The starting design is a 125-residue nanobody (VHH) that sits with its CDR2 and CDR3 loops against a bacterial HIT domain-containing protein. Structures and effects alike are computed, and none has been confirmed by experiment. Numbering is sequential along each chain, with no antibody scheme applied.

Target: MPMFVDTSPPGQCIFCRLVAGEIPAAKVYEDTLTIAFMDIGQVNPGHVLVATRRHAATLLDITPEEAAAVMQTAQRMAQAVRRAFDPPGITLLQANGREGDQTVFHFHMHVVPRHAQDGIALTWPRKEPGPAVLQAYADRLRTALRGDDSVTSGGG

Starting design: EVQLVESGGGLVQPGGSLRLSCAASGFTISTSTMAWFRQAPGKEREGVSGIFIYYDVTYYADSVKGRFTISSDNAKNTVYLQMNSLRPEDTAVYYCARAKDSYYQSLDETGFDYWGKGTLVTVSS

Here is the predicted structure of the unmutated complex.
């Protein structure tokens, strides 16, 4: 399935309904671009979701302003989580597309308090392609950035 | 250990009714999204109905709307599927599943991480 396919039911996206006040939530913070509320399936006490108020499915669909606002709200939430729950760690997690393990197609970031042996395992196979291949990968990305026709993006 | 155990399947005549149960253990269903899927012989498994239990928000495949009702009982940690006006095309093994994300609203099976072994429903005269 393509990463950009939004499978949310039209007019029935659960986060849109939450933003509209149709579904109650334990809200922590909101502004014109973002909303933060407690995840009902707490991983550890203090697990917060930060979502865009506008329906946009993935990181590739939000505006740069929305991306900045979500990160700022997530930072605010992490600081509050640190003060209120004092966890030894915090993980920020945001998934895009089915192969990235996204299951709710309304952009959101998890702010997850972490503890030793809390049952969360972030593991992945590690490949070691060597310096020449890494340079080739970097060259491909630089080329893709220079080919961007968007007025809001520059090559780099 | 997360376990989902379906029951209530059987043989029923067209136009009849059955109520399926899914008893969950190893987690509390109250903050979960749960769903029923079915697989007819020779066909791919398809979503039937789901429930976001915390807010009692239900959703259904078009083929079963108006005939099937999904519900839950938090005290019994159990999800139900009431199937009315059954048709021969409803014949399938019915599976209960738990979504990876509590807020999941799709009947796409890739969003579900735990599955029961299924219960057979046969609609036949």
């Amino acid at each position: 399935m393509p990463m950009f396919v939004d499978t949310s039911p039209p007019g029935q996206c659960i986060f849109c309904r939450l933003v509209a006040g149709e579904i109650p939530a334990a809200k922590v913070y909101e502004d014109t671009l973002t909303i933060a509320f407690m995840d009902i399936g707490q991983v550890n006490p203090g697990h917060v979701l930060v979502a865009t108020r506008r329906h946009a499915a993935t990181l590739l669909d939000i505006t740069p302003e929305e991306a900045a606002a979500v990160m700022q709200t997530a930072q605010r939430m992490a600081q509050a989580v640190r003060r209120a729950f004092d966890p030894p760690g915090i993980t920020l997690l945001q998934a895009n597309g089915r192969e990235g393990d996204q299951t709710v197609f309304h952009f959101h970031m998890h702010v997850v308090p972490r503890h030793a042996q809390d049952g969360i395992a972030l593991t992945w196979p590690r490949k070691e392609p060597g310096p020449a291949v890494l340079q080739a990968y970097a060259d491909r990305l630089r080329t893709a950035l220079r080919g961007d026709d968007s007025v809001t993006s520059g090559g780099g | 250990e997360v376990q989902l155990v379906e029951s209530g399947g059987g043989l029923v005549q067209p136009g009849g009714s059955l109520r399926l149960s899914c008893a969950a253990s190893g987690f509390t269903i109250s903050t979960s999204t749960m769903a029923w899927f079915r697989q007819a012989p020779g066909k791919e498994r398809e979503g039937v109905s789901g429930i976001f239990i915390y807010y009692d928000v239900t959703y259904y495949a078009d083929s079963v709307k108006g005939r099937f009702t999904i519900s839950s009982d938090n005290a019994k940690n159990t999800v139900y599927l009431q199937m009315n006006s059954l048709r021969p095309e409803d014949t399938a093994v019915y599976y209960c599943a738990r979504a990876k994300d509590s807020y999941y609203q799709s009947l796409d099976e890739t969003g579900f991480d735990y599955w029961g072994k299924g219960t057979l429903v046969t609609v036949s005269s």

In CDR3, the binder's Tyr103 lies among the target's Ile14, Phe15, Asp39, Ile40 and Leu49 and hydrogen-bonds to the Ile40 backbone. The binder's Asp101 and Tyr104 meet target Thr103, and its Asp108 forms a salt bridge with target Arg98. In CDR2, Phe52, Tyr54 and Tyr55 cover the target's Ile14, Ile23, Pro24 and Ile40. Each candidate swaps binder residues in the current lead, initially this design.

Under Y54M, Y104R and Q105Y together, the interface is predicted to become weaker. In the lead, Tyr54 rests on target Ile40 and Tyr104 on target Thr103, while Gln105 hydrogen-bonds to the target backbone at Gln12 and Ile14. The candidate cannot be placed reliably, so its contacts are unknown. Losing the glutamine's amide could matter, but no one swap can be blamed.

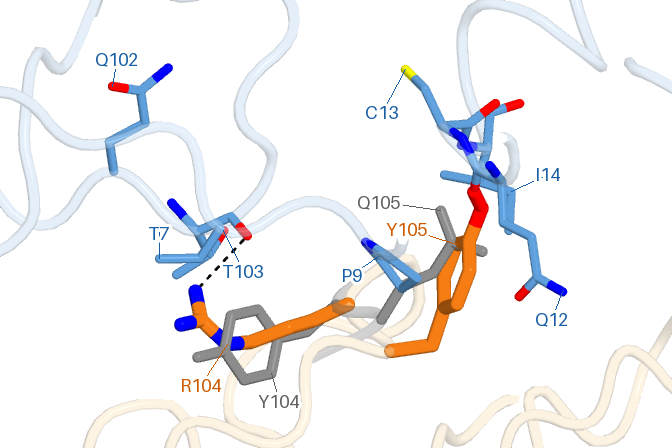
Q105Y and Y104R near target Gln12, Cys13, Ile14 and Thr103, with old side chains in gray, new ones in orange and target residues in blue. The close-ups each come from a single predicted structure, whose polar contacts are dashed; the text follows the consensus of the predictions, so the two can differ.

The Y103G variant is predicted to bind less strongly than the current lead. Glycine removes the ring that lies against the target's Ile14, Phe15, Ile40 and Leu49, and no dependable pose emerges. Leaving this hydrophobic patch uncovered is the likely cost.

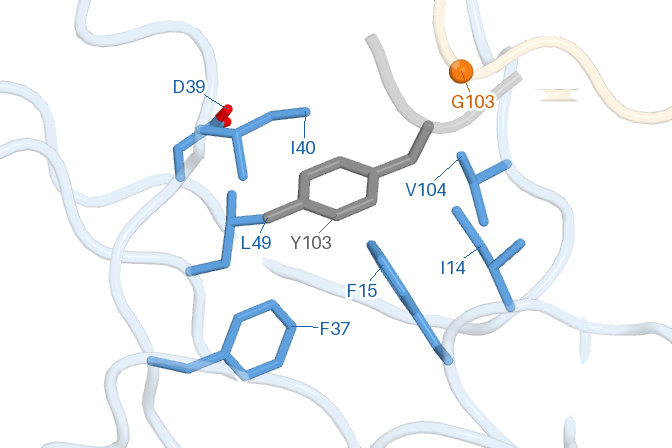
Y103G with target Ile14, Phe15, Asp39, Ile40 and Leu49.

Introducing S102W into the binder lowers its predicted affinity. The small Ser102 sits against target Ile40, whereas the tryptophan candidate has no well-defined placement. There may be too little room here for an indole.

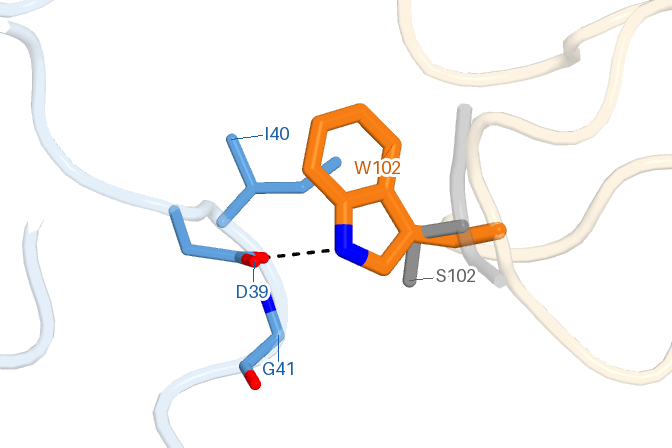
S102W beside target Asp39, Ile40 and Gly41.

The Y55K swap roughly spares predicted affinity, and the lead keeps its tyrosine. Tyr55 lies on target Ile23 and Pro24 and hydrogen-bonds to the Pro24 backbone. Lysine loses that bond but still touches both residues, presumably through its hydrocarbon stem, which seems sufficient in this design.

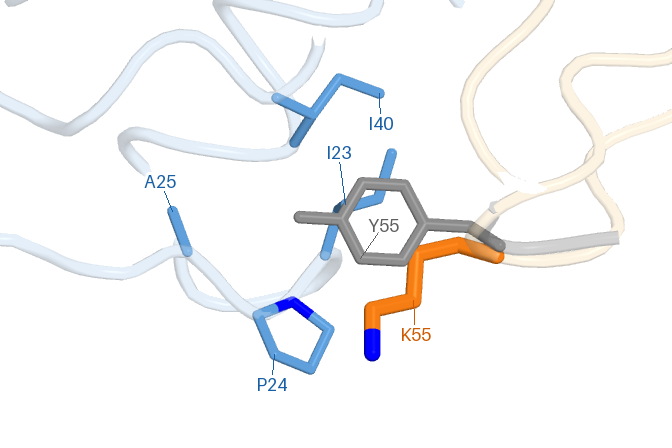
Y55K with target Ile23, Pro24 and Ile40.

Relative to the current lead, Y104W seems to disfavor complex formation in the prediction. Tyr104 leans on target Thr103, but with tryptophan the binder's position becomes uncertain. The larger ring system may be hard to fit beside that target loop.

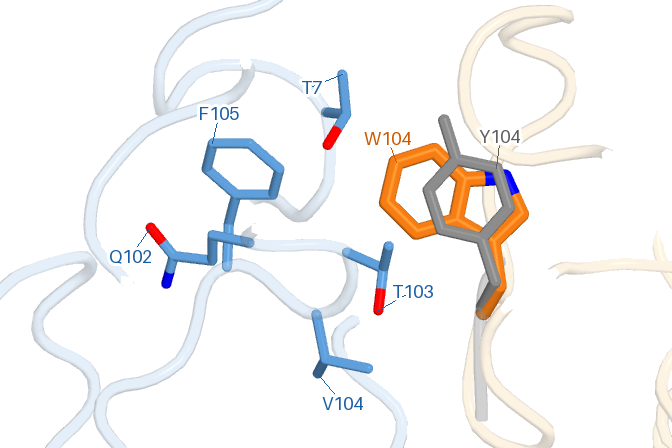
Y104W near target Gln102, Thr103 and Val104.

With Y103M, the candidate's computed standing is below that of the current lead. Methionine is hydrophobic, yet it yields no trustworthy pose in place of the tyrosine. The patch around target Ile14, Phe15 and Leu49 may need a broad, rigid ring or its hydroxyl, and a flexible chain offers neither.

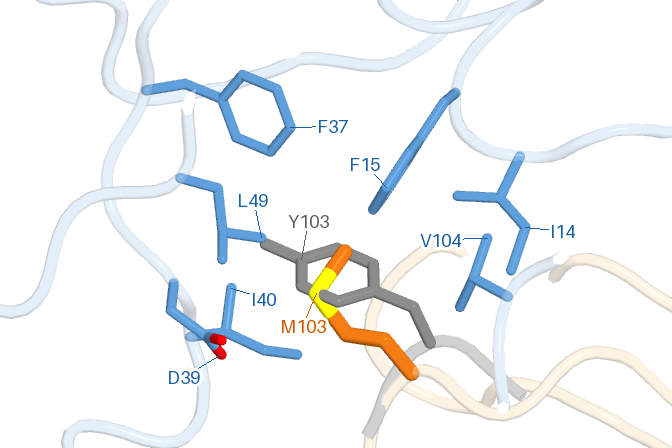
Y103M among target Ile14, Phe15, Ile40 and Leu49.

Under Y103D, the modelled interface becomes weaker. Again the tyrosine's contacts give way to an unresolved placement. A short, charged side chain probably suits the nonpolar surroundings poorly, and it could also repel the target's Asp39.

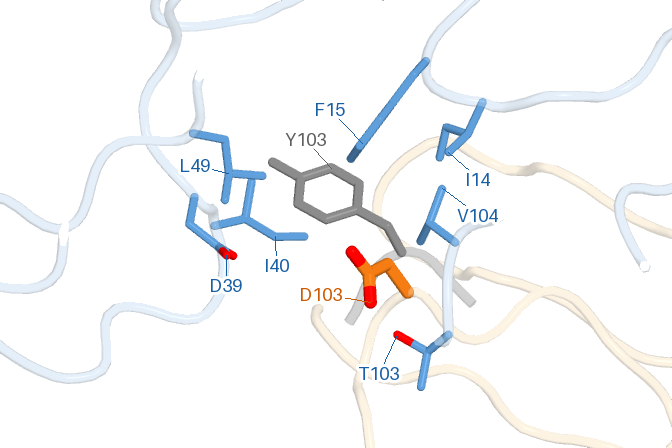
Y103D with target Ile14, Phe15, Asp39 and Leu49.

The Y104L variant is expected to bind about as strongly as the current lead, and the swap is not carried forward. Leucine rests on target Thr103 just as tyrosine does. Set beside the tryptophan result, this suggests that a moderately sized nonpolar surface is enough here.

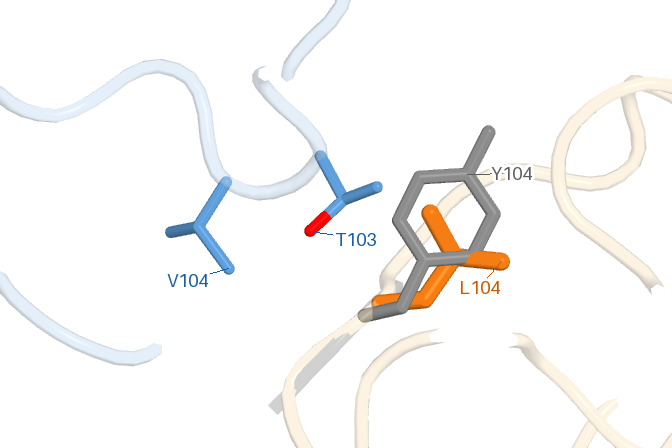
Y104L next to target Thr103 and Val104.

Introducing F52L raises predicted affinity greatly, and this candidate becomes the lead. In CDR2, Phe52 touches target Ile14 and Ile40, whereas Leu52 touches only Ile14. The contacts alone do not explain the gain. One possibility is that the smaller side chain lets the neighboring loops settle better against the target.

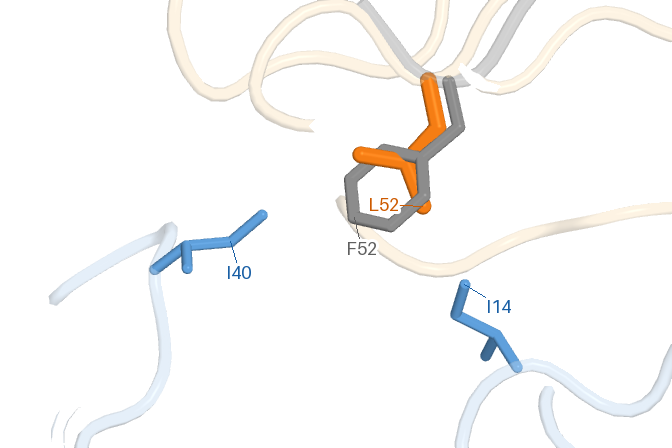
F52L with target Ile14 and Ile40.

The combination of Y103I, Y104G and Q105T severely compromises predicted affinity. It removes the rings at binder positions 103 and 104, along with the glutamine that reaches the target's Pro9, Cys13 and Ile14 and bonds to its backbone. No reliable pose remains. The loss fits the other replacements of Tyr103, although these swaps cannot be judged separately.

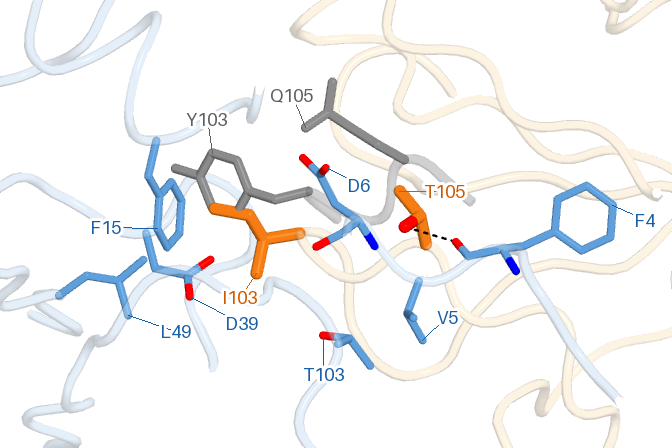
Y103I and Q105T with target residues including Phe15, Asp39, Leu49 and Thr103.

Relative to the current lead, T110Y seems to favor the modelled complex, and it is carried forward alongside F52L. In CDR3, Thr110 hydrogen-bonds to target Arg98. Tyr110 instead bonds to the backbone of target Arg98 and Gln102 and lies against both, as well as against target Thr103. Its longer reach and flat ring plausibly let it combine polar bonding with surface coverage.

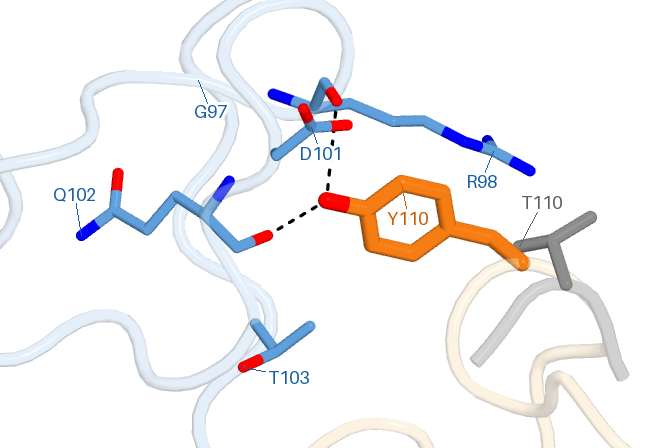
T110Y beside target Arg98, Gln102 and Thr103.

With D101I, the candidate is predicted to fall far short of the current lead. The binder's Asp101 hydrogen-bonds to target Thr103, and isoleucine keeps the contact without the bond. Elsewhere, Tyr110 loses its bonds to the target backbone, and Tyr55 loses its bond to target Pro24. New contacts, from Tyr55 to target Ile14 and a backbone hydrogen bond between Tyr103 and target Thr103, do not compensate. The aspartate may help hold CDR3 in register with this target loop.

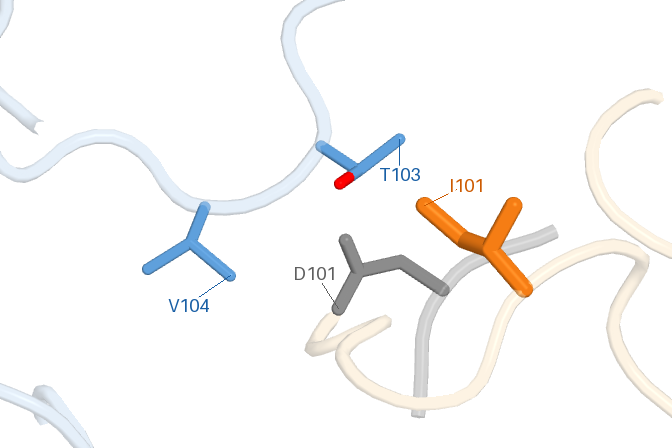
D101I next to target Thr103 and Val104.

Under Y55K, now made in the lead carrying F52L and T110Y, the predicted interface becomes much weaker. Here Tyr55 reaches target Ile40 as well as Ile23 and Pro24. Lysine gives up both Ile40 and the bond to the Pro24 backbone, and the binder's Thr31 also loses touch with Ile40. That bond was lost in the earlier, neutral Y55K candidate too, so uncovering Ile40 is the likelier cause. A swap tolerated in one design can be costly in a close relative.

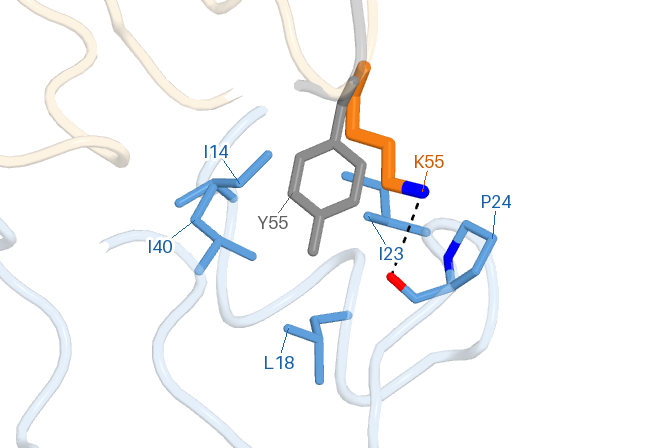
Y55K with target Ile14, Ile23, Pro24 and Ile40.

The variant combining T31V, S32Y and S102G is predicted to bind more strongly than the current lead, and it takes over. In CDR1, Val31 keeps threonine's contact with target Ile40 while offering a wholly nonpolar surface, and position 32 has no consistent target contact before or after. In CDR3, Gly102 only grazes Ile40, where serine sat against it. Meanwhile Tyr103 gains a hydrogen bond to target Asp39 and a contact with target Val104, and Tyr55 leaves target Pro24 and picks up Ile14. Extra room at 102 could let Tyr103 seat better, consistent with the tryptophan result there, but the credit belongs to the set as a whole.

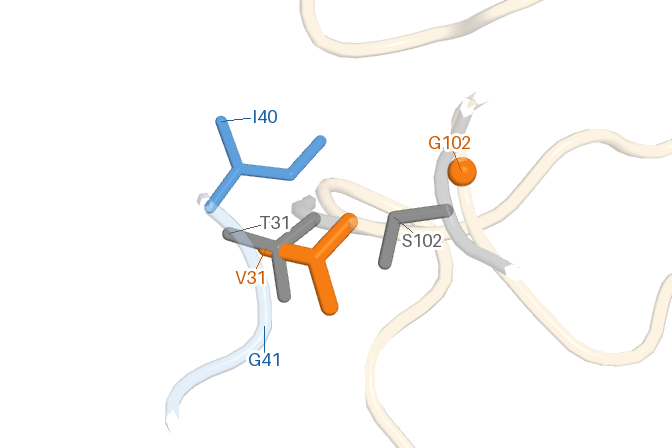
T31V and S102G beside target Ile40 and Gly41.

Introducing L52F, which restores the original residue, sharply lowers predicted affinity, so Leu52 stays. Either side chain touches target Ile14, but with phenylalanine the binder's Tyr103 loses its contact and hydrogen bond with target Asp39. Tyr55 regains target Pro24 and the binder's Lys100 meets target Thr103, without making up the difference. The bulkier ring appears to act indirectly, by shifting how its neighbors sit.

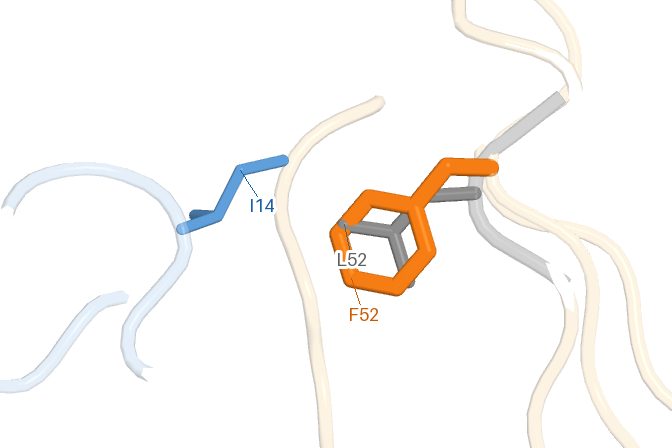
L52F against target Ile14.

The best design overall carries T31V, S32Y, F52L, S102G and T110Y. Its modelled interface is confidently placed, and it is predicted to bind far better than the starting design.

Final design: EVQLVESGGGLVQPGGSLRLSCAASGFTISVYTMAWFRQAPGKEREGVSGILIYYDVTYYADSVKGRFTISSDNAKNTVYLQMNSLRPEDTAVYYCARAKDGYYQSLDEYGFDYWGKGTLVTVSS

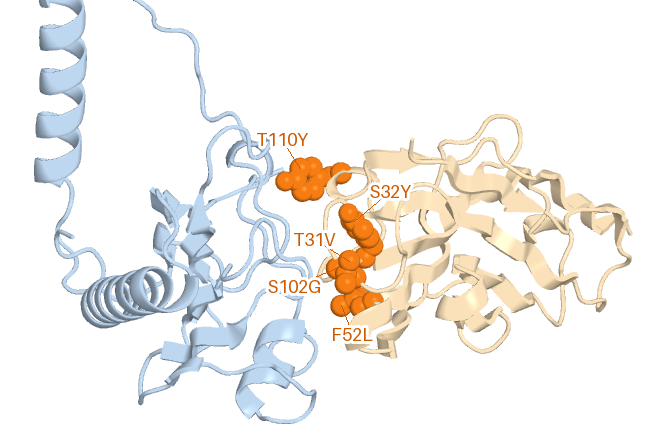
The whole final complex, with the target in pale blue, the binder in pale orange and side chains that differ from the start as orange spheres.

Against this target, the predictions favor a binder that covers the hydrophobic surface around Ile14 and Ile40 and adds hydrogen bonds at its edges. Tyrosine at binder position 103 is central, lying against target Ile14, Phe15, Ile40 and Leu49 and bonding to Asp39 and the Ile40 backbone. Around it, the preferred residues are leucine at 52 and tyrosine at 55, whose nonpolar contacts seem to matter more than its bond to target Pro24. Val31 and Tyr54 also cover target Ile40, and Gln105 bonds to the target backbone, though none of these is tested alone.

Along the target's stretch from Arg98 to Thr103, the predictions favor a hydrogen-bonding aspartate at binder position 101 and a tyrosine at 110 that reaches the backbone, with the Asp108 salt bridge present but untested. Binder position 104 accepts tyrosine or leucine, at least in the starting design, and 102 appears best kept small. They disfavor tryptophan at 102 or 104, phenylalanine at 52, isoleucine at 101, lysine at 55 once the tyrosine there reaches target Ile40, and every replacement tried for Tyr103.